# Side-chain replacements in a nanobody against a putative quinol monooxygenase

Target, from *Marinicaulis* sp. (possibly one domain of the protein): MFNVLNRITCVAGERERVASIIAESAKALPGCRLYAVSLDRQDENAIWVYEVWASEQHHAESLKLDSIQQAMMAARDSITGAERIFAADSFSMTGDNF

Starting nanobody: DVQLQESGGGSVQAGGSLTLSCTASGLINNFYDNGWYRQAPGKERELIATIFSNGKTKYKDSVQGRFIITRDNTGDNTKSTVTLQMNRLKPEDTAVYYCNTLDLRLVSMTWGQGTRVTVSS

The site combines a helical surface of the target, from His59 to Asp77, with a loop at Ile79 and strands carrying Asn6 and Thr80 to Arg84. Numbering is sequential along each chain, without an antibody scheme. All structures and outcomes here are computed, and none has been measured. Each mutant carries replacements in the nanobody and is compared with the reference, the best design up to that point.

## 1. Met109 to Asn

Met109, in CDR3, lies against target Thr80 and Gly81. With Asn here, the design is far less likely to bind, by the model, and cannot be placed reliably on the target. A short polar amide is probably a poor substitute for a flexible nonpolar chain covering the strand.

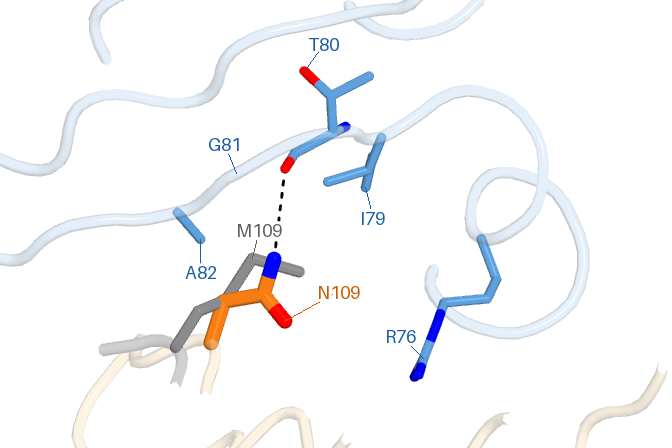
Met109 to Asn near target Thr80 and Gly81, with the old side chain gray, the new one orange and target residues blue. These views use one predicted model apiece and draw its polar contacts as dashes; the text goes by what most predictions agree on, which may be fewer bonds.

## 2. Phe31 to Trp, Phe52 to Trp, Met109 to Glu

Phe31 in CDR1 contacts target Leu63 and Lys64, Phe52 in CDR2 meets target Met73 and Arg76, and Met109 covers the strand. The combination is predicted to be very harmful, leaving no dependable binding geometry. Either larger ring could crowd the helices, and Glu again makes position 109 polar, but these effects cannot be separated.

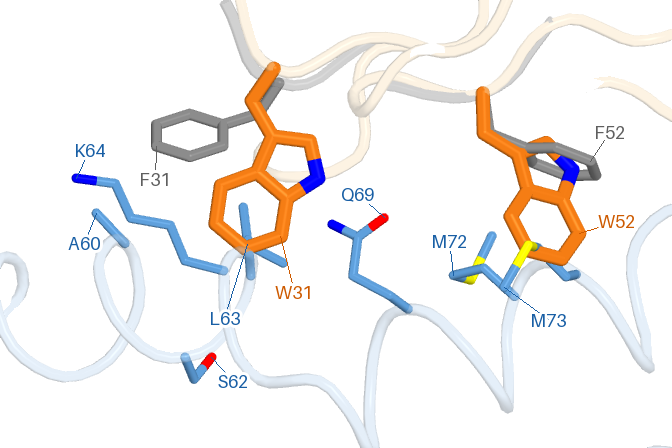
Phe31 to Trp and Phe52 to Trp, overlaid on the reference pose near target Leu63, Lys64 and Met73.

## 3. Phe31 to Asn, Arg105 to Glu, Val107 to Thr

Phe31 rests on target Leu63 and Lys64. In CDR3, Arg105 forms a salt bridge with target Glu56, touches Leu63 and hydrogen-bonds through its backbone to Arg84. Val107 lies over target Asn6 and Ala82 to Arg84, pairing backbones with Arg84.

Predicted binding is essentially unchanged. Glu105 forms a salt bridge with target Arg84, bonds through its backbone to Asn6 and contacts His59 and Leu63. Thr107 keeps the backbone pairing, while Asn31 only grazes target Leu63. Gains and losses may cancel, and the starting design remains the reference.

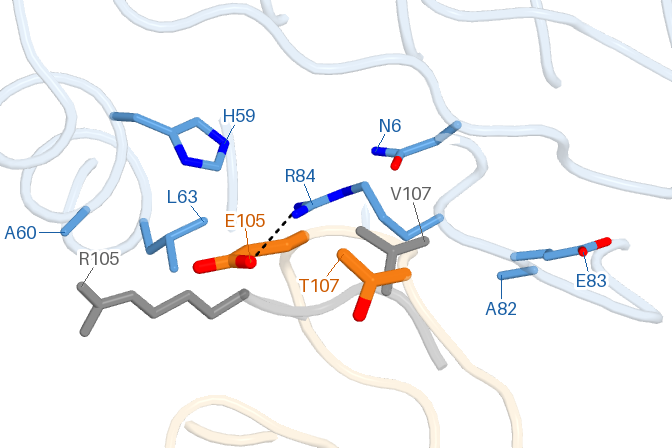
Arg105 to Glu and Val107 to Thr near target Asn6, His59, Leu63 and Arg84.

## 4. Ser108 to Pro

Ser108 in CDR3 makes only glancing contact with target Ala82. The modelled interface deteriorates sharply, and the nanobody's position becomes uncertain. Proline restricts the backbone and lacks an amide hydrogen, so it may distort the segment that runs along the target strand.

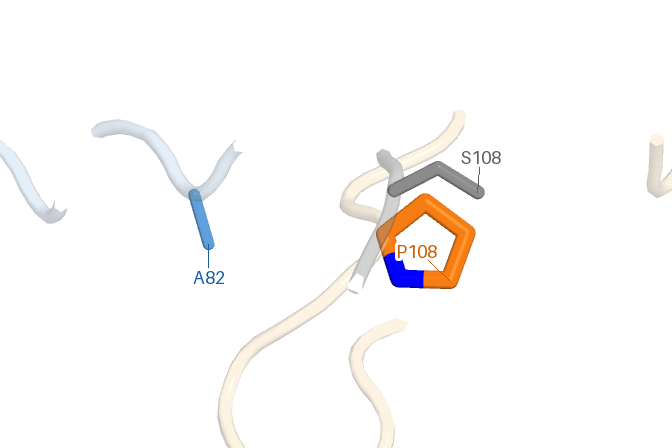
Ser108 to Pro beside target Ala82.

## 5. Ser53 to Ile

Ser53 in CDR2 hydrogen-bonds to target Gln69. The replacement is predicted to be harmless, though without benefit, and is not kept. Ile gives up the bond and just brushes target Leu63 and Gln69, suggesting that the bond contributes little.

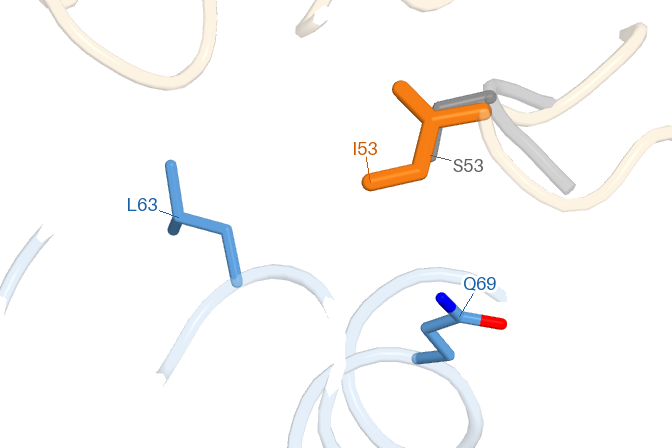
Ser53 to Ile near target Leu63 and Gln69.

## 6. Phe31 to Val, Asn100 to Trp, Leu104 to Ile

Phe31 contacts target Leu63 and Lys64. In CDR3, Asn100 hydrogen-bonds to target Arg76, and Leu104 sits against target Leu63 and Met72. The model finds this mutant much less likely to bind and settles on no clear arrangement. A bulky Trp beside target Arg76 is a plausible cause, although either other replacement could contribute.

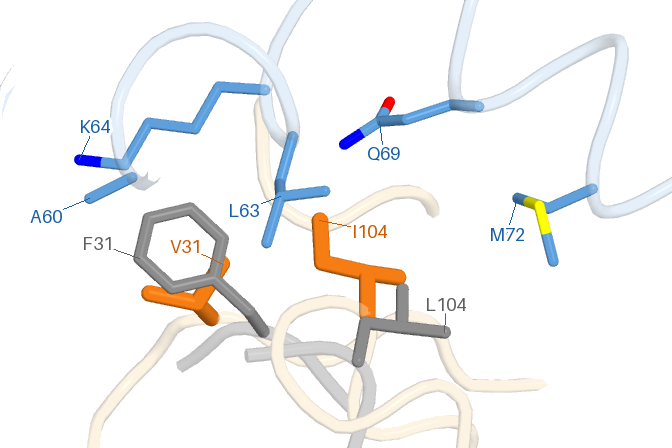
Leu104 to Ile and Phe31 to Val near target Leu63, Lys64 and Met72.

## 7. Asn54 to His

Asn54 in CDR2 touches and hydrogen-bonds to target Gln69. The modelled interface holds steady, and the reference stays. His loses the bond but lies against target Gln69 and Met73, which may compensate.

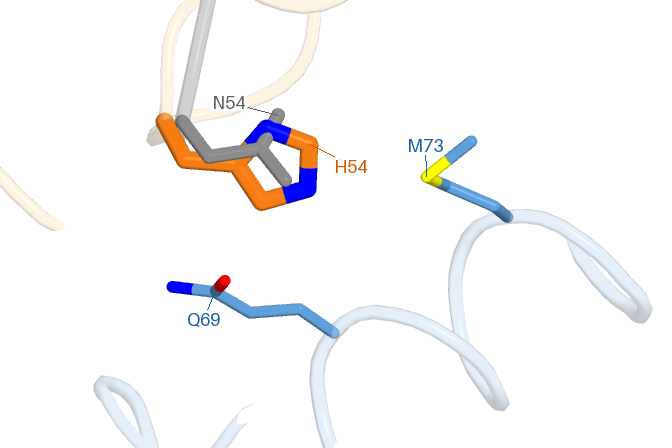
Asn54 to His beside target Gln69 and Met73.

## 8. Arg105 to Leu

Arg105 bridges to target Glu56 and leans on Leu63. This mutant is predicted to bind more tightly and becomes the reference. Leu forfeits the salt bridge, adds contact with target Ala60, and retains both the Leu63 contact and the backbone bond to Arg84. A compact hydrophobic group seems to suit this patch, whereas an exposed salt bridge competes with water and may be worth little.

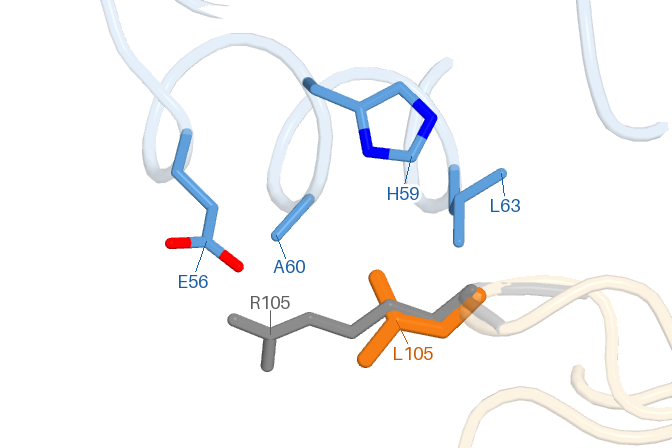
Arg105 to Leu near target Glu56, Ala60 and Leu63.

## 9. Phe31 to Ala, Asn100 to Asp, Val107 to Leu

These positions face, respectively, target Leu63 and Lys64, target Arg76, and the target strands. Together the replacements are predicted to weaken binding greatly. Asp100 gains a salt bridge with target Arg76, but Ala31 has no lasting contact, and Leu107 keeps only its backbone bond at Arg84. Nanobody Met109 also loses target Thr80. The new charge pair appears not to repay the lost packing, though no single cause is isolated.

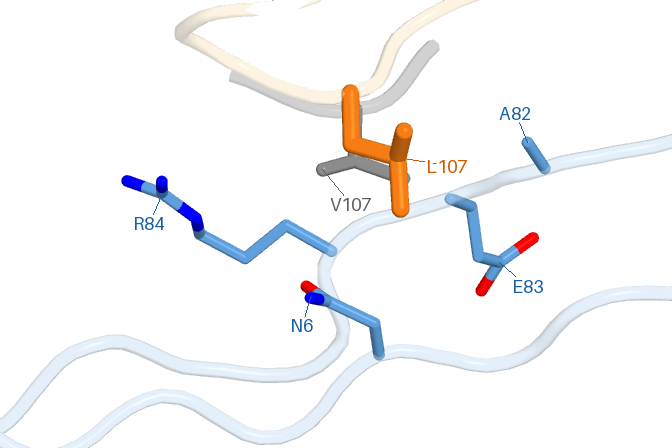
Val107 to Leu against target Asn6 and Ala82 to Arg84.

## 10. Asn30 to Asp, Phe31 to Asn, Leu106 to Tyr

Asn30 in CDR1 has no persistent target contact, Phe31 meets target Leu63 and Lys64, and Leu106 in CDR3 skims target Arg84. The modelled interface improves, and all three replacements enter the reference, joining Leu105.

Asp30 forms a salt bridge with target Lys64, while Asn31 hydrogen-bonds to the same lysine and still contacts Leu63. Tyr106 remains peripheral. Polar partners for the lysine's charged tip offer a likely explanation, but the credit belongs to the set, and Asn31 brought no net gain among the replacements of mutant 3.

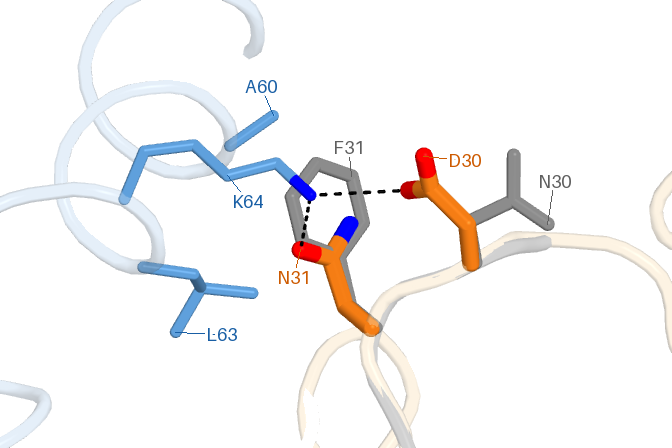
Phe31 to Asn and Asn30 to Asp near target Leu63 and Lys64.

## 11. Met109 to Ala

Met109 still covers target Thr80 and Gly81. Shortening it is predicted to be harmful. Ala no longer holds contact with the target, while nanobody Leu102 loses target Arg76 and nanobody Leu104 loses target Met72. Together with mutant 1, this suggests that methionine's length and nonpolar surface help seat CDR3.

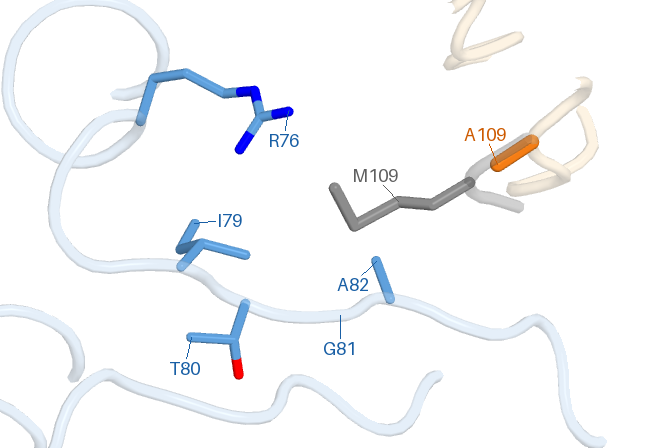
Met109 to Ala near target Thr80 and Gly81.

## 12. Phe52 to Tyr, Ser53 to Leu, Leu102 to Pro

Phe52 lies on target Met73 and Arg76, Ser53 now only brushes target Gln69, and Leu102 in CDR3 contacts target Arg76. Binding becomes far less likely, by the model, with no well-defined complex. Since position 53 tolerated Ile, suspicion falls more on proline's backbone constraint or tyrosine's added hydroxyl, although neither is tested alone.

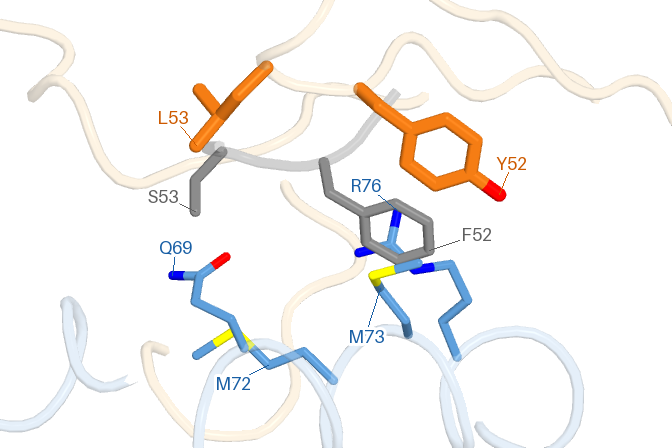
Phe52 to Tyr and Ser53 to Leu near target Gln69, Met73 and Arg76.

## 13. Thr50 to Pro, Asn54 to Glu, Tyr106 to Trp

Thr50 in CDR2 and Tyr106 lightly touch target Arg76 and Arg84, respectively, and Asn54 bonds to target Gln69. The mutant is predicted to bind much more weakly. Pro50 loses contact, Glu54 touches target Gln69 without the bond, and Trp106 stays marginal, while nanobody Met109 gains a backbone bond to target Ala82. These modest shifts hardly explain the drop, but proline may disturb the strand supporting CDR2.

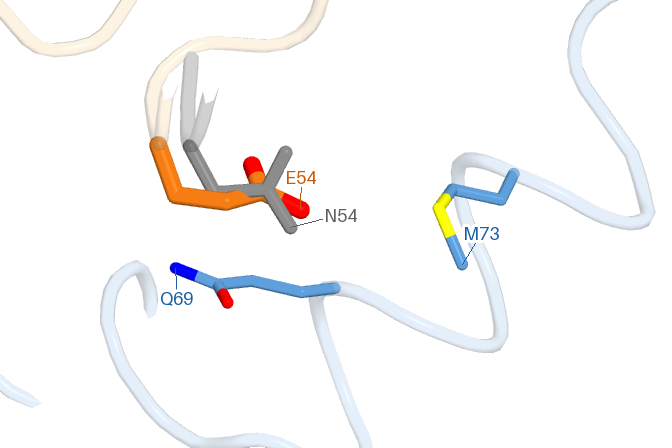
Asn54 to Glu beside target Gln69 and Met73.

## 14. Leu102 to Phe, Leu105 to Arg, Val107 to Ala

Leu102 contacts target Arg76, Leu105 covers target Ala60 and Leu63, and Val107 lies along the target strands. The combination is predicted to be neutral and is not adopted. Phe102 extends to target Met72, Ile79 and Ala82, and Arg105 restores the bridge to target Glu56. Ala107 covers less surface but pairs backbones with target Glu83 as well as Arg84. Because Leu outperformed Arg in mutant 8, the other replacements may be offsetting that reversal.

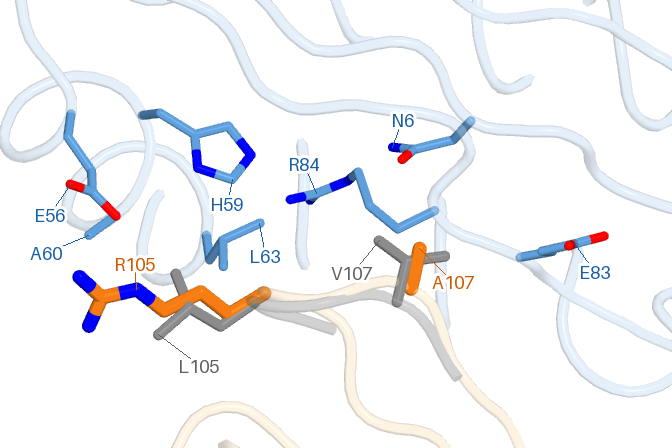
Val107 to Ala and Leu105 to Arg near target Glu56, Leu63, Glu83 and Arg84.

## 15. Asn54 to Leu

Asn54 bonds to target Gln69. Predicted binding hardly moves, and the reference is retained. Leu rests against target Lys64 and Gln69, while nanobody Ser53 regains its bond to Gln69. As with His, the amide at position 54 appears dispensable.

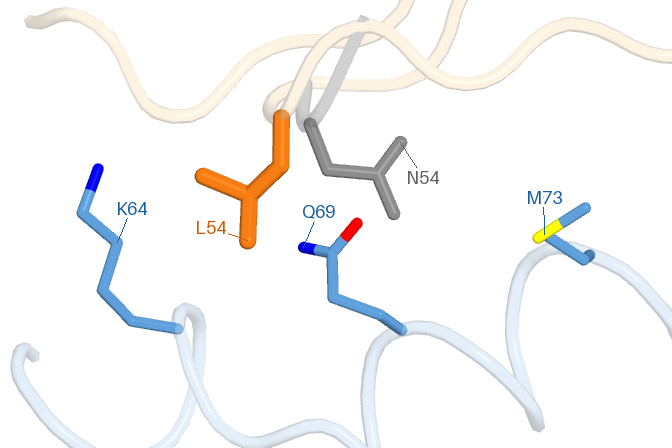
Asn54 to Leu near target Lys64 and Gln69.

## 16. Val107 to Thr

Val107 contacts target Asn6 and Ala82 to Arg84. The replacement is predicted to be harmless but no better, so Val stays. Thr, similar in shape, preserves these contacts and the backbone pairing and adds a hydrogen bond to target Asn6. That bond may merely repay the cost of removing water from the hydroxyl.

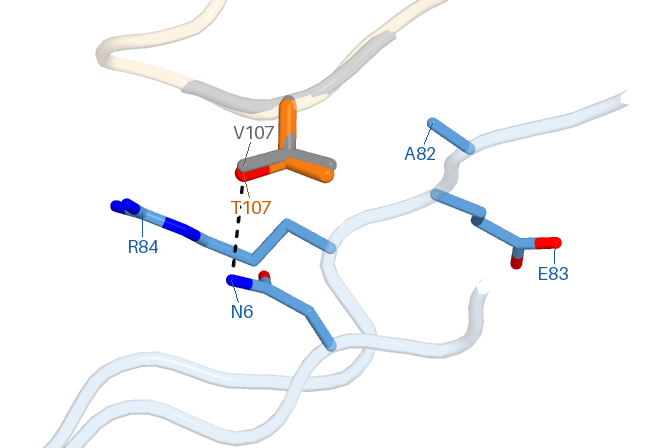
Val107 to Thr against target Asn6 and Ala82 to Arg84.

## The best design and what the target favors

Mutant 10 is the best overall, carrying Asp30, Asn31, Leu105 and Tyr106. Its interface is modelled with confidence, and it is far more likely to bind than the starting design, by the model.

Final nanobody: DVQLQESGGGSVQAGGSLTLSCTASGLINDNYDNGWYRQAPGKERELIATIFSNGKTKYKDSVQGRFIITRDNTGDNTKSTVTLQMNRLKPEDTAVYYCNTLDLLYVSMTWGQGTRVTVSS

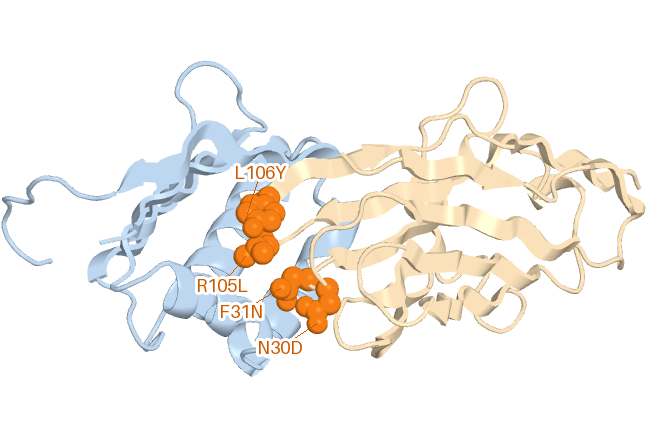
The final complex, with the target pale blue, the nanobody pale orange and side chains differing from the start as orange spheres.

The predictions favor a CDR3 that pairs its backbone with target Arg84 and presents nonpolar side chains to the surrounding surface. Met109 over target Thr80 and Gly81 and Leu105 against target Ala60 and Leu63 have the clearest support, with Leu104 also contacting target Leu63 and Met72. Position 107 accepts the small branched Val or Thr. Near target Lys64, the favored design offers the acidic and polar pair Asp30 and Asn31.

Target Arg76 is surrounded by nanobody Tyr37 and Asn100, which hydrogen-bond to it, and by the hydrophobic Leu47, Phe52 and Leu102. Nanobody Lys58 pairs with target Asp77. These contacts persist in the best design, although none is tested individually. Positions 53 and 54, facing target Gln69, are more permissive.

The predictions argue against a short or polar residue at 109 and against proline at 108. Proline at 50 or 102, larger rings at 52 and replacements of Asn100 also warrant caution, though they appear only in combinations. An added salt bridge or hydrogen bond does not by itself ensure tighter predicted binding.